Mutating a minibinder against a DjlA domain protein

The target is a co-chaperone DjlA N-terminal domain-containing protein from a Gammaproteobacteria bacterium.

Target sequence: MTRTGSGRPEMLGRLLDKLKAPETAEESPDHLLALAAAALLLEVAWADHDIADDELTLIETQLREQFGLTDSEVQALVAASREAHQDSVGVYGYTRTINEAFDEARKFELVTALWRLALADDGLHRYEEHTIRKIAELLYLSHSRFIEAKLRAKRDV

Starting minibinder: SAAEIFARFFPFLMAFLSMSQEERDEVLERLLELRAEYRRNGDEESAREIRELLQAIDAAREEARRQ

Co-folded model of the target and the binder:
Amino acid sequence: MTRTGSGRPEMLGRLLDKLKAPETAEESPDHLLALAAAALLLEVAWADHDIADDELTLIETQLREQFGLTDSEVQALVAASREAHQDSVGVYGYTRTINEAFDEARKFELVTALWRLALADDGLHRYEEHTIRKIAELLYLSHSRFIEAKLRAKRDV
Amino acid sequence: SAAEIFARFFPFLMAFLSMSQEERDEVLERLLELRAEYRRNGDEESAREIRELLQAIDAAREEARRQ
Repeated sequence: MTRTGSGRPEMLGRLLDKLKAPETAEESPDHLLALAAAALLLEVAWADHDIADDELTLIETQLREQFGLTDSEVQALVAASREAHQDSVGVYGYTRTINEAFDEARKFELVTALWRLALADDGLHRYEEHTIRKIAELLYLSHSRFIEAKLRAKRDV
Repeated sequence: SAAEIFARFFPFLMAFLSMSQEERDEVLERLLELRAEYRRNGDEESAREIRELLQAIDAAREEARRQ
């Protein structure tokens, strides 16, 4: 473990700061929410299991297509999440920040966005349903709210 | 009160907790859909009763997880 020189990309460091003070962010609230959801998905998926290569390809595709993230944003998020997982550094940093900065309504919207992502592709749905359930538990969303988010995501499609 | 809600729904809660995860998810989906239907039809009393059941389910599930 490095002393102070962790290899975390500065884009992700700035993302944590933006989540703590969203009024200062250049990104729209919807885009910031998408970045937060993507960062959290990758963080929890790596902590829960080794992400399979085909699973990661589906995640990357849907982050671009459903969340509208740029290629640069997706590559930075994926690279940072893999590095953090391999180095055992920053485990659950996004989970902790989101728990501290988001109220229940924002956490519900985040989980709804994750459901929209997963429901867009049957393969991704199978890979990530467990991860999204784990995220909802880590954010202290009730089981009924987790299902309500799924139902909302289906109707918004 | 929580005790009154648990007593009122106890047989359903016991059955619900014995279900598989997939079955529990399906039951919750159906309850949420039914509540929405009652609200669209202006039946706020039935919608309120389903909300109370959902609250009881969430509370019972949290208690069981702590055991």

Every structure and outcome here comes from computation, and no affinity has been measured.

The first mutant is Arg24Val/Leu28Ala/Leu54Pro/Asp58Ser. On the binder's second helix, Arg24 grazes the target's His143, and Leu28 rests against His143, Ser144 and Ile147. On its third, Leu54 brushes the target's Ser144, and Asp58 hydrogen bonds to Ser142 and Ser144. With these mutations, the binder's predicted hold loosens sharply, so the starting design remains the running best. No reliable complex emerges. Proline may disrupt the helix, and serine may fall short of the aspartate's partners, but the effects cannot be separated.

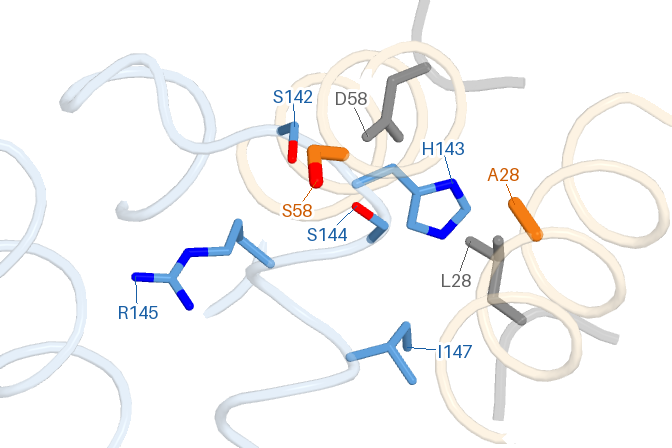
Asp58Ser and Leu28Ala laid onto the starting pose near target Ser142, His143, Ser144 and Ile147, with old side chains gray, new ones orange and target residues blue. The close-ups each come from a single predicted structure, whose polar contacts are dashed; a bond that most other predictions lack is treated as absent in the text.

Leu54Phe changes only the leucine that brushes the target's Ser144. It would seem to leave predicted affinity far lower, and it is dropped. The binder's position becomes uncertain. So faint a contact explains little, though the ring may crowd the interface or disturb the packing of the binder's own helices.

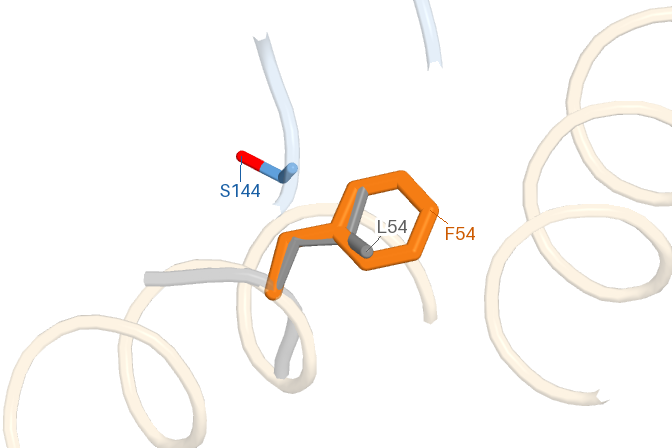
Leu54Phe beside the target's Ser144.

Next comes Glu29Asp/Leu54Tyr/Asp58Trp/Arg65Tyr. Besides revisiting positions 54 and 58, it replaces Glu29, which lies against the target's Ile147 and Leu151 and forms a salt bridge with Lys150, and Arg65, which skims the target's Glu137. Due to these mutations, the modelled interaction is badly undermined, and none is kept. There is no dependable structure to inspect, but tryptophan cannot accept hydrogen bonds as aspartate does, making it one plausible cause.

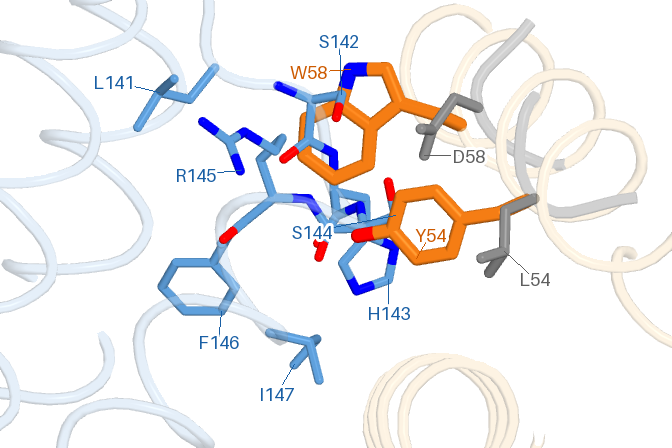
Asp58Trp and Leu54Tyr laid onto the starting pose, with target residues Leu141 through Ile147.

Gln21Asp/Arg24Asp/Leu32Tyr/Leu54His pairs changes at the lightly engaged positions 24 and 54 with two others on the second helix. Gln21 hydrogen bonds to the target's Arg133, while Leu32 sits against the target's Ile147, Glu148 and Leu151. The predicted hold is much looser, and the running best stands. The mutant has no clear docking position. Extra negative charge near the binder's Asp25 could contribute, as could either new ring.

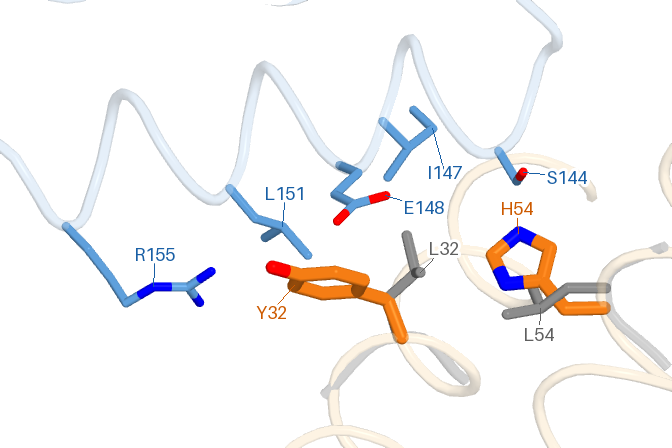
Leu32Tyr and Leu54His laid onto the starting pose near target Ser144, Ile147, Glu148 and Leu151.

Leu32Val shortens the side chain that covers the target's Ile147, Glu148 and Leu151. Computed affinity appears lower, so leucine stays. The complex is too uncertain to show new contacts. Valine probably lacks the reach for this largely hydrophobic patch, and its branching close to the backbone suits a helix less well.

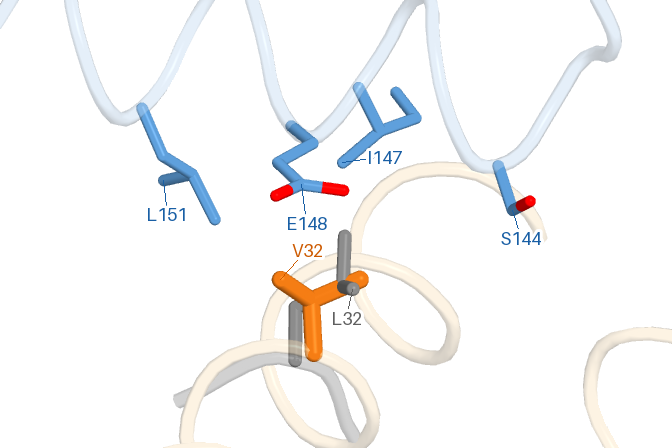
Leu32Val with the target's Ser144, Ile147, Glu148 and Leu151.

Leu54Tyr now appears alone, at the edge of the target's Ser144. The predicted interaction is severely undermined, and the mutation is discarded. Again the binder cannot be placed with confidence. Phenylalanine and tyrosine fare alike here, suggesting that the trouble is a bulky ring, with or without a hydroxyl.

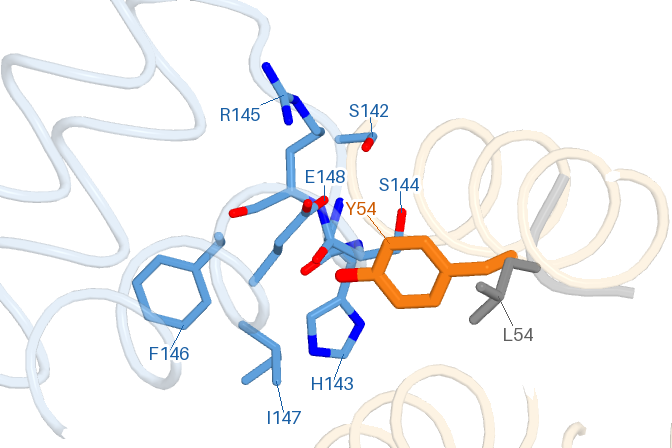
Leu54Tyr laid onto the starting pose, with target residues Ser142 through Glu148.

Arg24Ile/Leu28Met/Leu32Ile/Asp58Gly alters the arginine near the target's His143, both leucines on its Ile147, and the aspartate bonded to its Ser142 and Ser144. With this set, the modelled hold loosens greatly, and the starting design carries on. No trustworthy arrangement results. Glycine has no side chain for hydrogen bonding and tends to destabilize helices, though the reshaped hydrophobic residues may matter too.

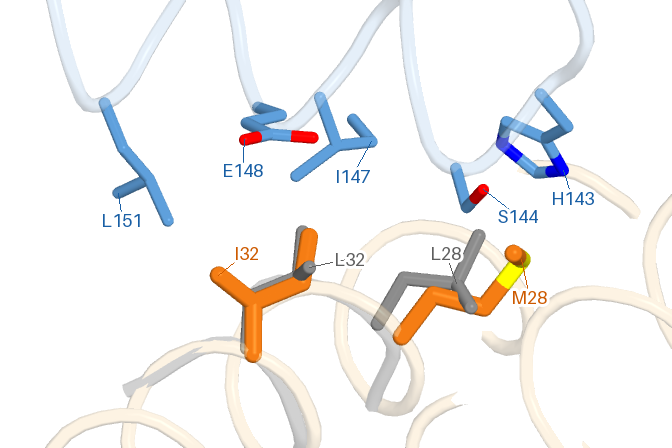
Leu32Ile and Leu28Met laid onto the starting pose near target His143, Ser144, Ile147, Glu148 and Leu151.

Asp25Gln changes a well-connected residue on the second helix. Asp25 forms a salt bridge with the target's Arg133, hydrogen bonds to His143 and leans on Ile147, while sitting close to the like-charged Glu129. It would seem that glutamine leaves predicted affinity far lower, and it is rejected. The binder finds no well-defined position. Losing the attraction to Arg133 may outweigh any relief from Glu129, and the extra length may also hurt.

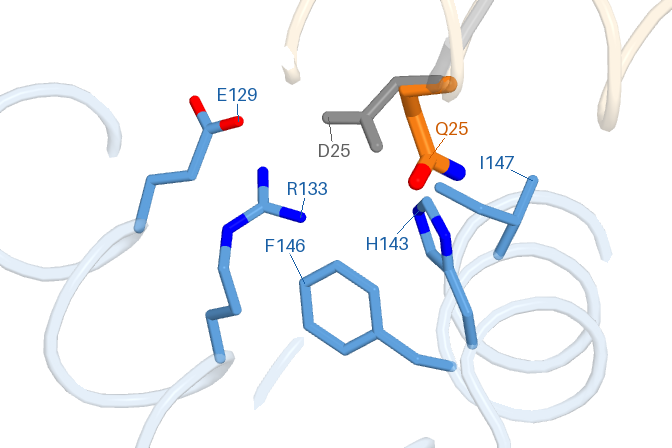
Asp25Gln laid onto the starting pose among target Glu129, Arg133, His143 and Ile147.

Asp25Glu keeps the negative charge facing the target's Arg133 and His143 but adds a methylene group. The computed interaction is undermined, though less than with glutamine, so aspartate stays. This complex is also uncertain. Together the two mutants suggest that both charge and a short reach matter here.

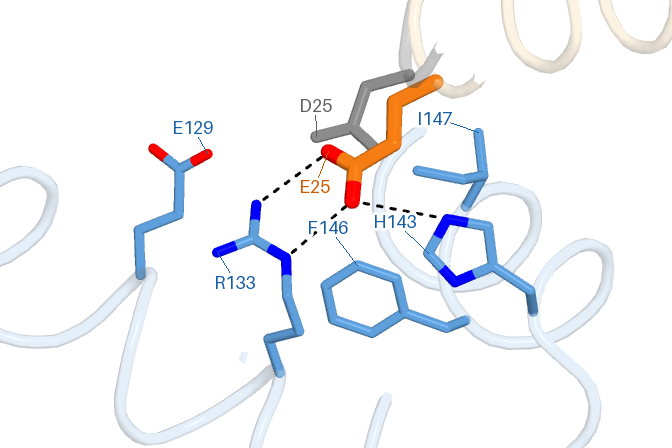
Asp25Glu among the target's Glu129, Arg133, His143 and Ile147.

Leu28Phe enlarges the residue resting on the target's His143, Ser144 and Ile147. With phenylalanine, the predicted hold loosens drastically, and the running best is unchanged. No convincing complex forms. A rigid ring in the middle of the binding face may keep the helix from settling against the target.

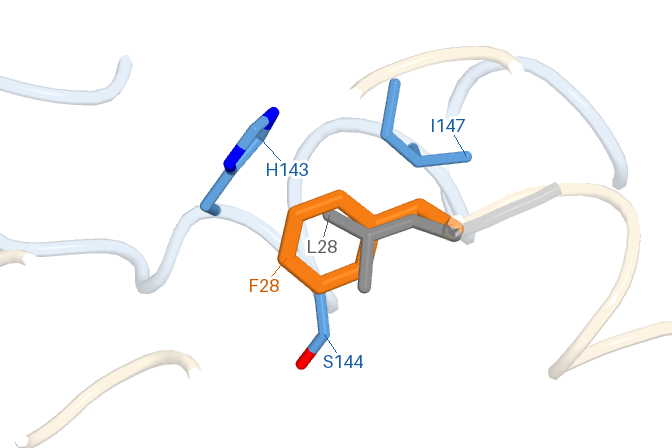
Leu28Phe laid onto the starting pose against target His143, Ser144 and Ile147.

Leu32Phe makes the same swap one helical turn along, over the target's Ile147, Glu148 and Leu151. It seems to leave predicted affinity about where it was, and it is not adopted. Phe32 keeps the leucine's contacts and also reaches the target's Ser144. This site apparently has room for a larger hydrophobic group without rewarding it.

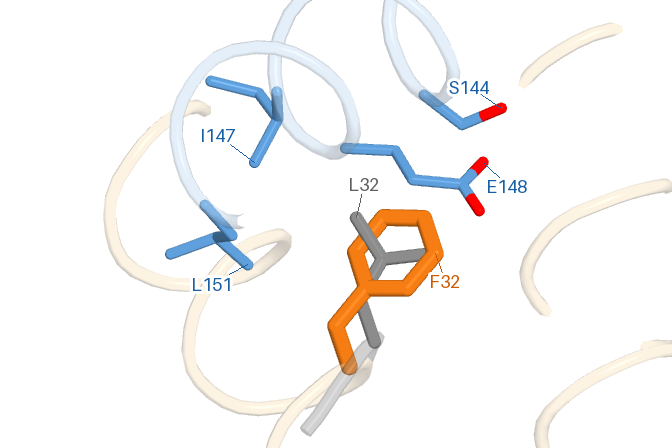
Leu32Phe with the target's Ser144, Ile147, Glu148 and Leu151.

Arg61Tyr replaces a third-helix residue that both lies against the target's His143 and hydrogen bonds to it. Due to this mutation, the modelled interaction is reinforced, and the mutant becomes the running best. Tyr61 makes the same kinds of contact, so these do not explain the gain. Something other than arginine's guanidinium group may simply fit better beside the histidine.

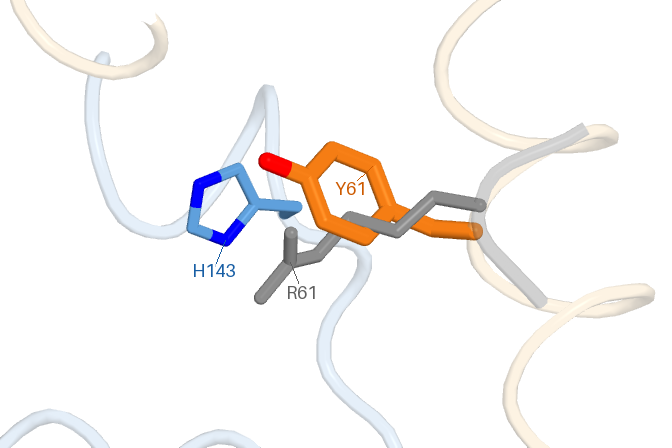
Arg61Tyr beside the target's His143.

Phe6Leu/Arg24Gln/Leu28Ala/Glu33Leu is built on that design. Here Phe6, on the first helix, and Arg24 have no lasting target contact, Leu28 rests on the target's His143 and Ile147, and Glu33 just reaches its Leu151. The predicted hold tightens, and all four mutations pass into the new running best.

Leu33 now packs against the target's Leu151. Ala28 only skims His143 and Ile147, Gln24 grazes His143, and Leu6 stays clear, while the binder's Glu29 loses its salt bridge to the target's Lys150. Added hydrophobic contact and less crowding at position 28 are both plausible reasons, but no mutation can be credited alone. Leu28Ala was also in the first mutant, which shows how little a group's result says about one member.

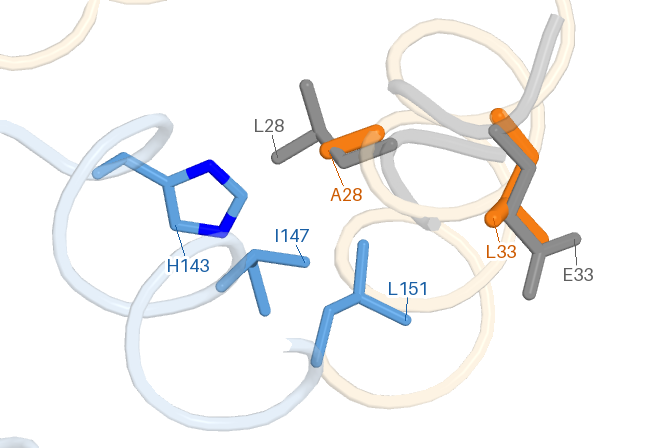
Leu28Ala and Glu33Leu with the target's His143, Ile147 and Leu151.

Tyr61Lys returns to position 61, where the tyrosine now lies against the target's His143 without a hydrogen bond. It would seem that lysine leaves computed affinity higher, and this mutant takes over as the running best. Lys61 also packs on His143, and the binder's Asp58 gains a hydrogen bond to the target's Ser142. The binder's Glu29 and Arg65 lose contact with the target's Ile147 and Tyr140, respectively. A slim, flexible side chain may let the third helix seat better. Charge alone is an unlikely explanation, since arginine is positive too.

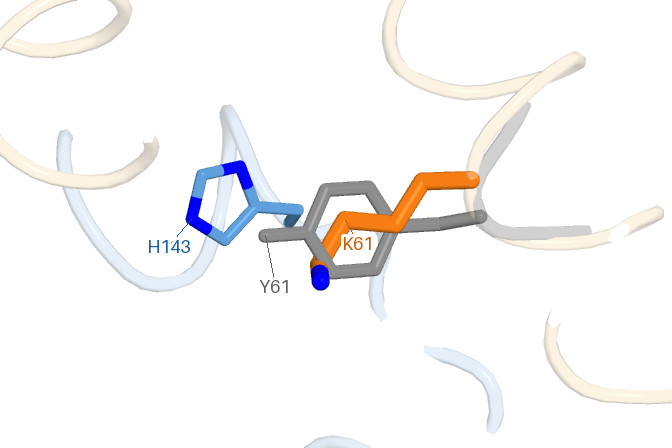
Tyr61Lys beside the target's His143.

Gln24Arg/Asp25Glu/Ala28Leu/Ser46Ala restores two starting residues and changes two others. In the running best, Gln24 grazes the target's His143, Asp25 engages Arg133, His143 and Ile147, Ala28 touches Ile147, and Ser46, on the third helix, has no regular target contact. Due to these mutations, the predicted interaction is heavily undermined, and they are set aside.

The contacts give little warning. Glu25 keeps the aspartate's partners, Leu28 reaches the target's His143 as well as Ile147, and the binder's Glu29 regains Ile147 and the Lys150 salt bridge. Arg24 and Ala46 make no sustained contact, and Asp58 stops packing against the target's Ser144. Longer side chains at 25 and 28 may nudge the binder out of place, and Asp25Glu is a suspect because it was already unfavorable alone.

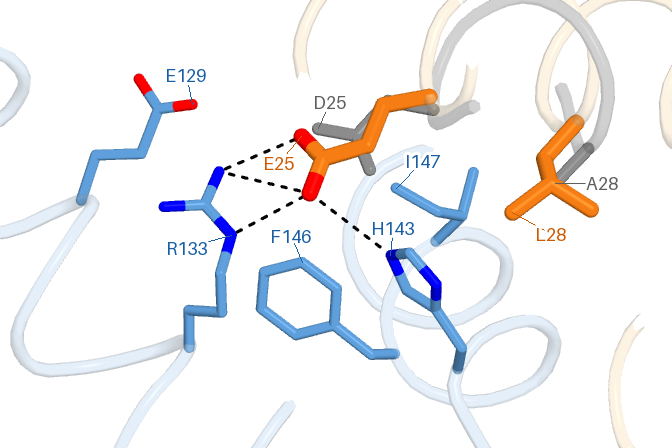
Asp25Glu and Ala28Leu among the target's Glu129, Arg133, His143 and Ile147.

Leu32Arg/Leu33Ala/Leu54Met/Asp58Arg replaces both leucines on the target's Leu151, the leucine near its Ser144, and the aspartate bonded to Ser142 and Ser144. With these changes, the modelled hold loosens dramatically, and the running best stays. No credible complex remains. Putting a charge on the hydrophobic patch and swapping a hydrogen bond acceptor for a long donor could each be damaging.

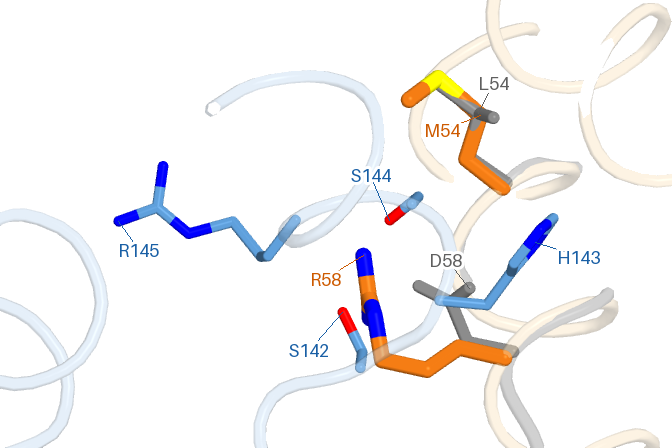
Asp58Arg and Leu54Met laid onto the running best's pose near target Ser142, His143, Ser144 and Arg145.

Glu49Tyr changes a third-helix residue with no persistent target contact. Predicted affinity appears to stay about where it was, and the mutation is not kept. Tyr49 does not engage the target either, which probably explains the indifference.

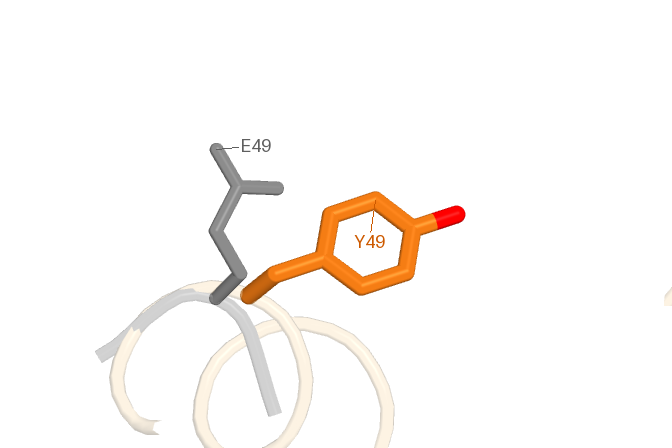
Glu49Tyr, with no target residue close enough to be drawn.

The best design overall is therefore the one reached with Tyr61Lys, which differs from the start by Phe6Leu/Arg24Gln/Leu28Ala/Glu33Leu/Arg61Lys. It is predicted to bind far better than the starting design, and its interface is modelled with confidence.

Final minibinder: SAAEILARFFPFLMAFLSMSQEEQDEVAERLLLLRAEYRRNGDEESAREIRELLQAIDAAKEEARRQ

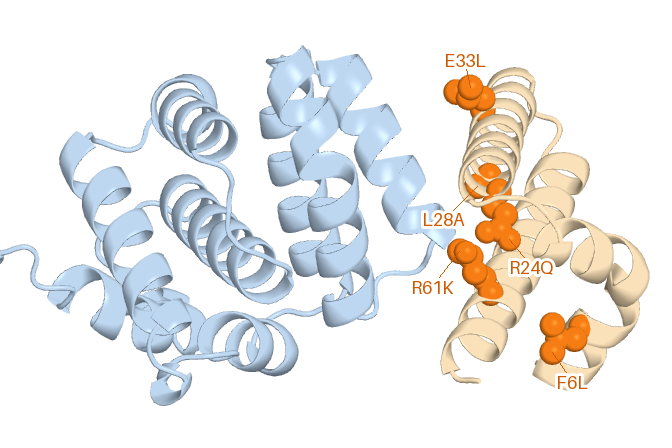
The whole final complex, with the target pale blue, the binder pale orange and side chains that differ from the start as orange spheres.

Against this target, the predictions favor a binder whose second and third helices present two aspartates and a hydrophobic patch. Asp25 pairs with the target's Arg133 and His143, and it does better than either glutamate or glutamine. Asp58 hydrogen bonds to the target's Ser142 and Ser144, including the Ser144 backbone. Every mutant lacking it fares far worse, although all carry other mutations too.

The target's Ile147 and Leu151 suit hydrophobic partners. Binder position 32 takes leucine or phenylalanine, and the best design adds Leu33 beside it and a small Ala28 against Ile147, though those two arrived as part of a group. At position 61, against the target's His143, lysine is preferred to tyrosine, and tyrosine to arginine. Around the edges, the binder's Gln21, Glu29 and Arg65 rest on the target's Arg133, Leu151 and Glu137, respectively, and a salt bridge to Lys150 appears dispensable.

The predictions argue against lengthening or neutralizing Asp25, shrinking Leu32 to valine, and placing phenylalanine at 28 or an aromatic ring at 54. Overall, they favor keeping both aspartates, covering the hydrophobic patch and leaving the center of the binding face uncrowded.